# Nanobody design against a phage cupin domain

The target is a cupin domain-containing protein from an uncultured Caudovirales phage.

Target sequence: MKKYKLSESGDRGWFIGAFDRAVWKTDQFEVAYMFNPKGDISPKHLHKVAKELSLIVSGHVIANGEHFTAGEIFEVMPGEELYCEYLEDTVTVCVKTPSILNDKYYI

Starting nanobody, numbered sequentially along the chain: QVQLVESGGGLVRTGGSLRLSCAASGSIYGKNSMKWYRQAPGLQREWIATIMTPKYIDYASSVEGRFTGSRENEETVYLYLNNLEPEDTAVYYCEVSNDVTREYYWGQGTQVTVSS

Modelled complex:
Amino acid sequence: MKKYKLSESGDRGWFIGAFDRAVWKTDQFEVAYMFNPKGDISPKHLHKVAKELSLIVSGHVIANGEHFTAGEIFEVMPGEELYCEYLEDTVTVCVKTPSILNDKYYI
Amino acid sequence: QVQLVESGGGLVRTGGSLRLSCAASGSIYGKNSMKWYRQAPGLQREWIATIMTPKYIDYASSVEGRFTGSRENEETVYLYLNNLEPEDTAVYYCEVSNDVTREYYWGQGTQVTVSS
């Protein structure tokens, strides 16, 4: 059994995917554990290729004007713009498929 | 081109303190994750801290309680080294990972030397 620490091995919370610091390297999908403090924002952005699911573990985010709290999931399709405002300290699990570099664009 | 500059190293006695700085410049766009590493002579580079946000900072067990990180903005972080011991002697490096390019950038490092 191997032990890993997310802060050491991951890349900004991403720990599975097609990037150097991945604990499990694959191009099929990426997985992340994300923390956003209250008052943070995710500026408007999109992914051209990947689909992303975001599960709210705890906290409160407004994603494209819609409220999400613990146990809720939002899905962002390729080319769909996303803007987030974090109303509380928020923990999210994110999954993207496929795992591809240079796919994120700020608008 | 992203450029990183570490500074604040020097010679101190055991029990002393230093503040290291890391500043990123150049064409950085998006959100950055910044990490601190160190490398002592003859050893592999060792992770010591990750500074995700001003409120989300984590440390290696070897330095926890003695070293404190902080983040001023997306381009600048600090590492406060307290209660230094000879075993902390190393070149200290900052690494940036950008959320758009997902490339890793390193500075040239800053030398910390702790004398008995």

All structures and binding effects described here are inferred by computation, not observed in experiments.

## CDR2 and CDR3 around target R12 and D11

The first mutant combines M52→N in CDR2 with Y104→W in CDR3 and is a better predicted binder than the starting design. N52 lies against target R12, as methionine did, and adds a hydrogen bond from its own backbone. Binder K31 and N32 also engage R12, although D99 leaves it and Y29 leaves target Y106. W104 keeps tyrosine's contacts with target D11 and R21. Either replacement could explain the gain, and this mutant becomes the template for further changes.

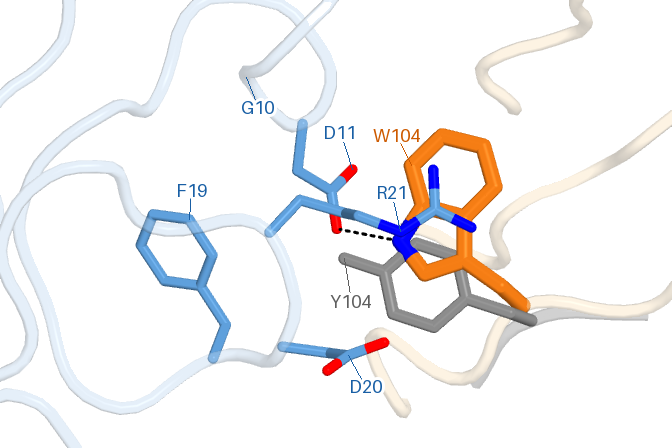
Y104→W beside target D11, F19 and R21, with the old side chain gray, the new one orange and target residues blue. Only one of the repeated predictions is pictured each time, with dashes for its possible hydrogen bonds; the text goes by what most predictions agree on, which may be fewer bonds.

With N52→Q and the CDR3 replacement T101→V, the design ranks lower than the template. Q52 still touches target R12 but loses the backbone hydrogen bond, while position 101 only grazes the target either way. Binder T53 also leaves target P37, and W104 loses its hydrogen bond to target D11. Glutamine's extra methylene may fit poorly here. The template is kept.

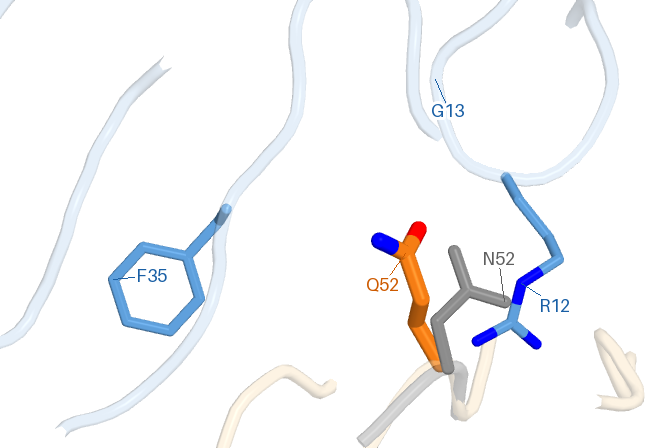
N52→Q near target R12, G13 and F35.

Together, T53→V and Y59→M in CDR2 and V100→T in CDR3 leave predicted binding about the same. V53 adds target F35 to its contact with P37, and T100 adds target K104 to its contact with Y106. Positions 59 and 100 keep their backbone hydrogen bonds to target K5 and N102, respectively. Such bonds need no particular side chain, and valine and threonine are similar in shape, which may explain the tolerance. None of these replacements is retained.

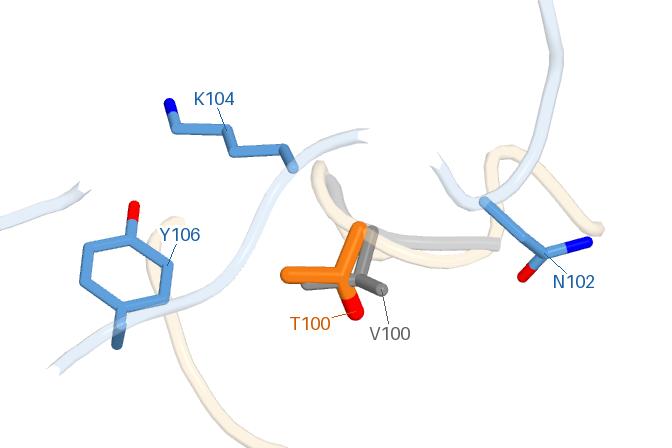
V100→T beside target N102, K104 and Y106.

Pairing K35→S in CDR1 with S97→T in CDR3 is predicted to weaken binding greatly. K35 hydrogen-bonds to the backbone of target E8 and G10, which the short serine no longer reaches. T97 rests against target R12, giving up serine's hydrogen bond to D11. The nanobody shifts, and both its T50 and N52 lose contacts. These polar links probably help position it, so the template stands.

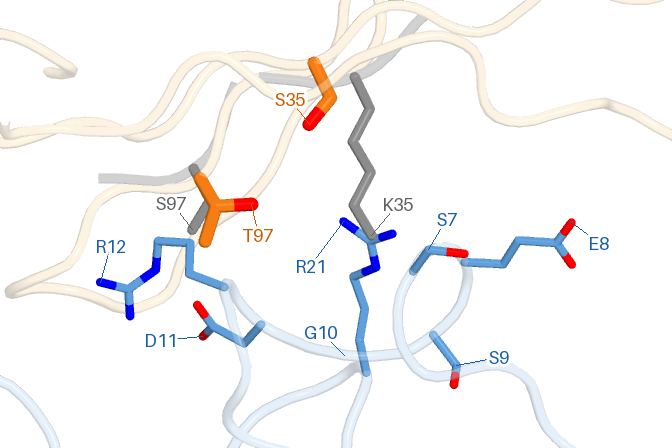
K35→S and S97→T along the target loop from S7 to R12, with R21 nearby.

## CDR1, CDR2 and the CDR3 side chains

The mutant carrying G30→D in CDR1 and N52→K scores far below the template and is set aside. It docks differently, with K52 leaving target R12 to form a salt bridge with D40, hydrogen-bond to the I41 backbone and touch P43. G30 only brushed target Y106, and D30 finds no lasting partner. A long, positive side chain may be unwelcome beside R12, though the aspartate could also contribute.

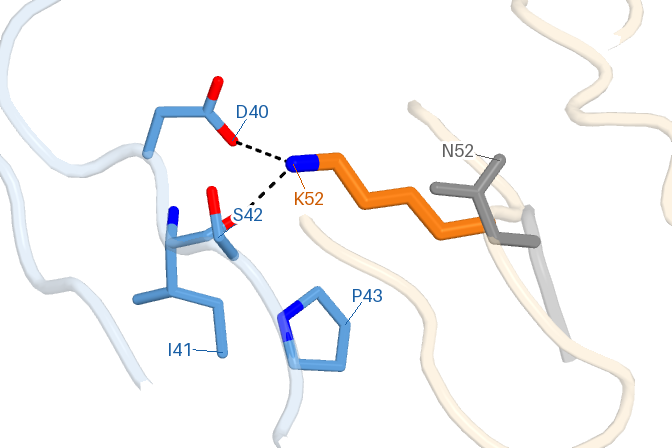
N52→K near target D40, I41 and P43, with the earlier binder overlaid on the new pose.

N52→G with T101→S ranks level with the template, which stays in place. G52 loses contact with target R12, as do binder K31 and N32, while Y29 returns to target Y106. S101 remains peripheral. Asparagine thus appears dispensable, and position 52 may tolerate an absent side chain more readily than a long one.

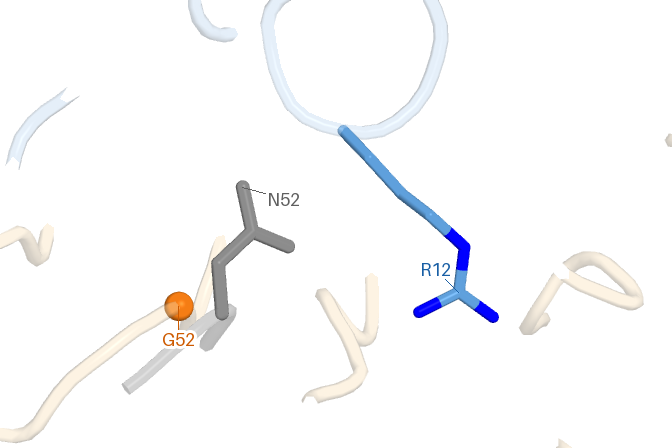
N52→G beside target R12.

Two CDR3 replacements, E95→M and R102→K, give a much poorer predicted binder and are discarded. In the template, E95 pairs with target R21, while R102 bridges target D11 and E30 and lies against F19 and L101. Methionine has no charge, and lysine lacks arginine's broad guanidinium group. Either loss could matter, but the mutant has no reliable docking position from which to read new contacts.

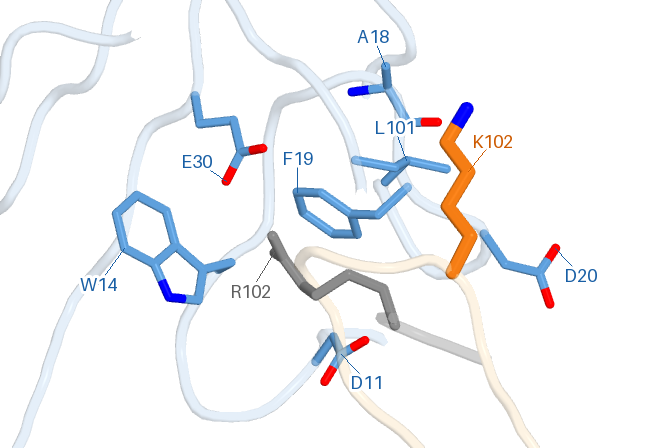
R102→K among target D11, F19, E30 and L101, with the mutant overlaid on the template's pose.

G30→F, T50→V and N52→K together score below the template and are not kept. F30 makes no persistent contact. In CDR2, V50 still touches target S7 but lacks the hydroxyl that bonded to its backbone. K52 only skims target R12, from which binder K31 and N32 disengage. New hydrogen bonds from binder Y37 and S97 apparently do not compensate.

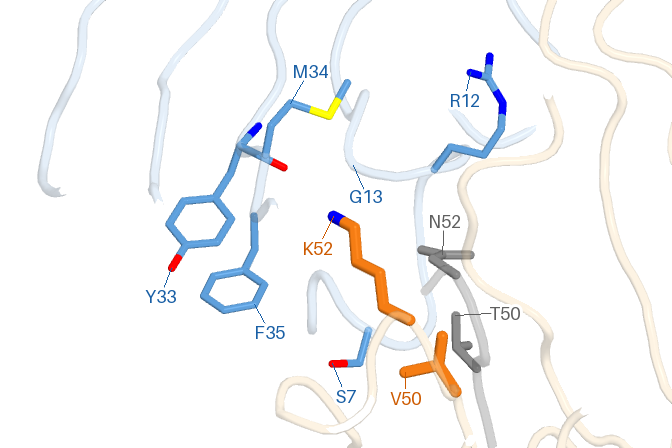
N52→K and T50→V near target S7, R12, G13 and F35.

Combining V100→D with R102→K is predicted to weaken binding sharply, leaving the template unchanged. D100 loses valine's contact with target Y106 and its backbone bond to N102. K102 lies against target W14, F19 and L101 but forms neither of arginine's salt bridges. Positive charge alone therefore seems insufficient at 102, although the aspartate may share the blame.

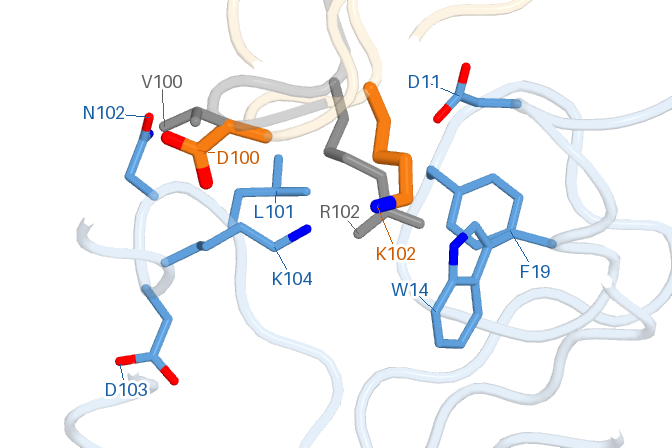
R102→K and V100→D near target D11, W14, F19 and the stretch from L101 to K104.

The CDR3 mutant with S97→K and D99→E also ranks much lower and is dropped. K97 exchanges serine's hydrogen bond for a salt bridge with target D11. E99 preserves the salt bridge to target K104 and the hydrogen bond to Y106, but no longer rests on that ring. Binder W104 loses its hydrogen bond to D11. The longer side chains may crowd this region, though the contacts do not fully explain so large a drop.

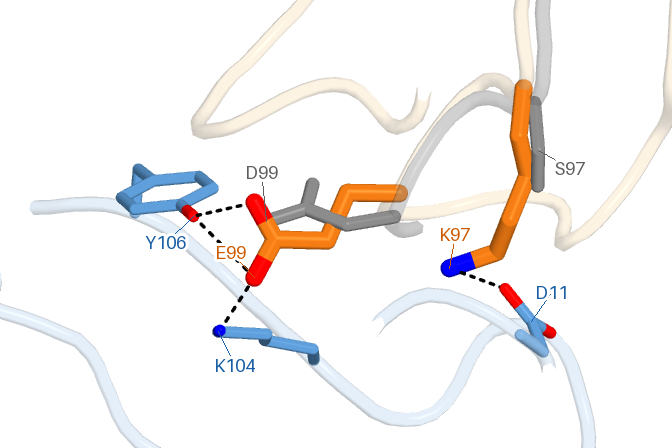
D99→E and S97→K beside target D11, K104 and Y106.

## Target R21 and the K5–R12 loop

Y59→R, E95→D and E103→K are together predicted to strengthen binding, and they enter the template. R59 keeps the backbone bond to target K5, D95 keeps the salt bridge to target R21, and CDR3 position 103 remains without a steady contact. The shorter acid or the higher net positive charge might help, but the unchanged contacts reveal no cause.

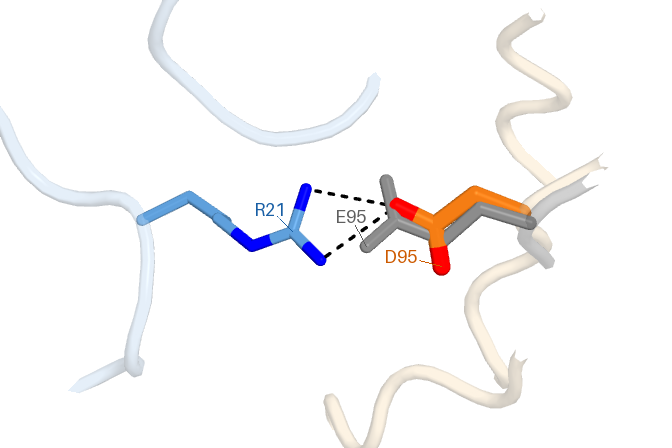
E95→D beside target R21.

S33→R in CDR1, with the reversion R59→Y, makes a poorer predicted binder than this new template and is not adopted. Y59 keeps the bond to target K5. R33 touches target R12, as serine did, but brings bulk and a like charge. Binder K31 and N52 no longer lie against R12, and K31 loses its bond to the target I41 backbone, suggesting that arginine disturbs its neighbors.

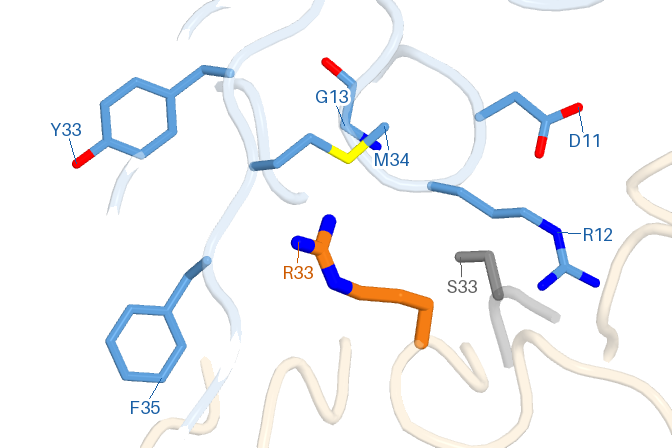
S33→R near target D11, R12, G13 and F35.

The same R59→Y reversion paired with P54→K in CDR2 scores above the template and replaces it. Neither proline nor lysine at 54 holds a target contact, and the backbone bond at 59 persists. Binder K55 gains contact with target F35, and framework Y37 hydrogen-bonds to target R21. Removing proline may let CDR2 settle differently, although that replacement is not tested alone.

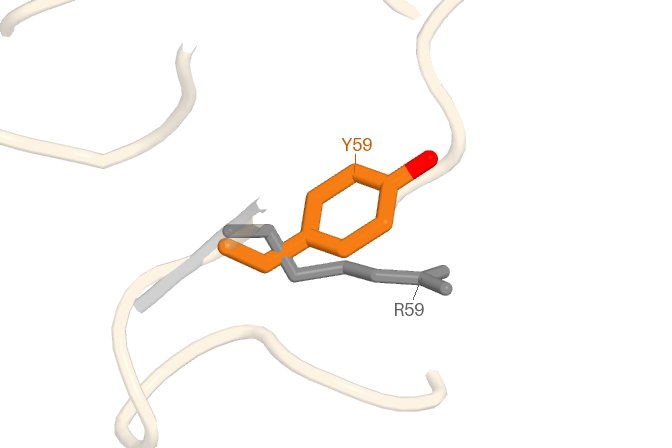
R59→Y, with no target residue close enough to be drawn.

With S33→R and K35→S, the design falls far below the template, which is retained. R33 adds a hydrogen bond to the target S7 backbone, but S35 again forfeits the bonds to target E8 and G10. Binder K31 moves from target R12, D40 and I41 to P43 and Y106. Both mutants containing S35 rank much lower, which suggests that lysine's reach matters.

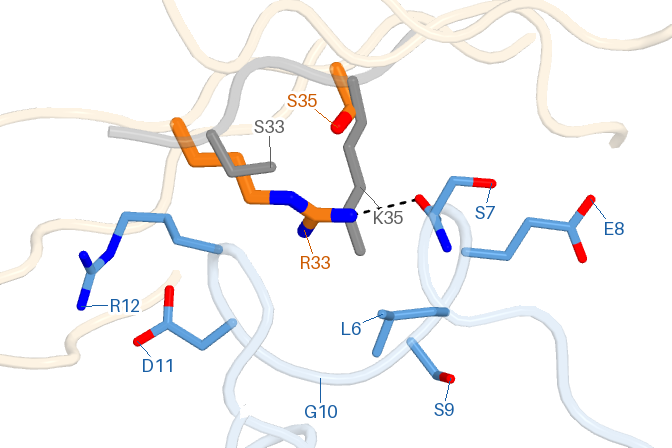
S33→R and K35→S along the target loop from L6 to R12.

## Position 53 and the charged residues of CDR3

T53→S with D95→N is predicted to weaken binding greatly and is not carried forward. The mutant has no dependable modelled orientation. Serine lacks the methyl group of T53, which lies against target P37, and asparagine removes the charge that paired with target R21. Both mutants with a neutral residue at 95 fail to dock convincingly, implicating that salt bridge without isolating it.

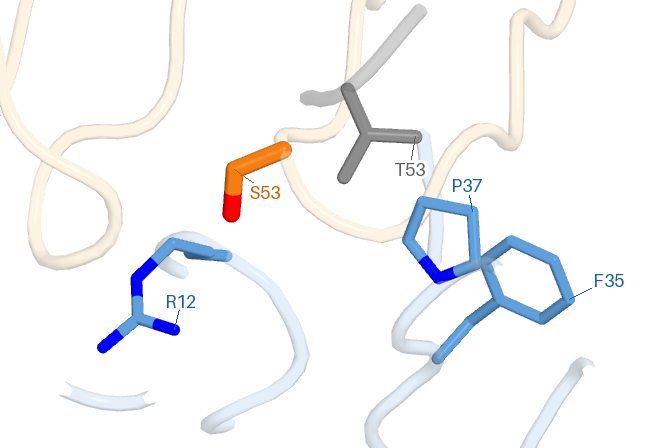
T53→S near target R12, F35 and P37, with the mutant overlaid on the template's pose.

T53→W with R102→Y likewise ranks far lower and is rejected. Its placement is too uncertain to assign contacts. Tryptophan may be too large beside target P37, and tyrosine cannot reproduce the salt bridge from R102 to target E30.

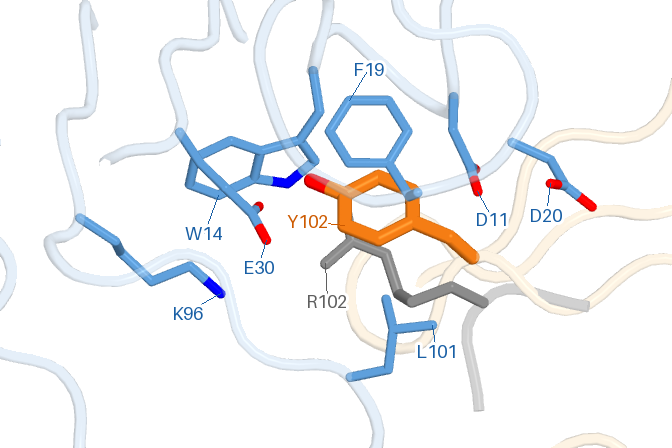
R102→Y near target W14, F19, E30 and L101, with the mutant overlaid on the template's pose.

## The whole interface

The best design is the template carrying M52→N, P54→K, E95→D, E103→K and Y104→W, with tyrosine restored at 59. It scores far above the starting nanobody, and its interface is predicted with confidence.

Final sequence: QVQLVESGGGLVRTGGSLRLSCAASGSIYGKNSMKWYRQAPGLQREWIATINTKKYIDYASSVEGRFTGSRENEETVYLYLNNLEPEDTAVYYCDVSNDVTRKWYWGQGTQVTVSS

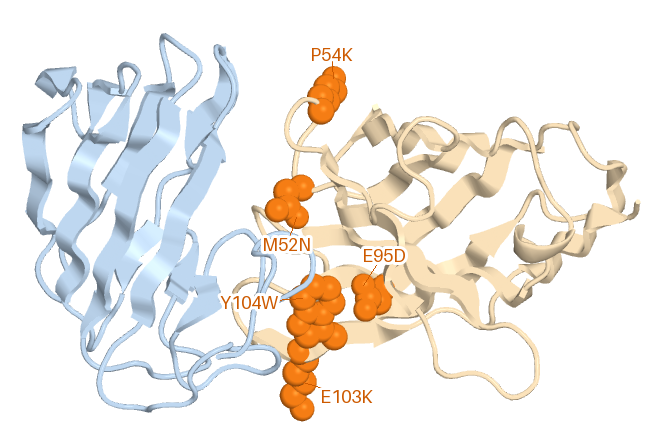
The final complex, with the target pale blue, the binder pale orange and side chains that differ from the start as orange spheres.

The predictions favor a binder that meets this target's charges with well-fitted partners: an acid at 95 for target R21, D99 for target K104 and R102 for target E30. They also favor K35 reaching the backbone of target E8 and G10, T50 bonding to target S7, and the small S97 bonding to target D11. Binder K31 and D58 supply further salt bridges to target D40 and K5. For packing, the favored arrangement puts W104 against target D11 and R21, W47 against the target's K5–E8 stretch, and threonine or valine at 53 and 100 against target P37 and Y106, respectively.

Position 59 bonds through its backbone and accepts varied side chains. Because the replacements come in groups, individual preferences remain inferences. The predictions argue against long or positive side chains at 33 and 52 beside target R12, enlarging 97, shortening K35, neutralizing 95 or replacing R102, even with lysine.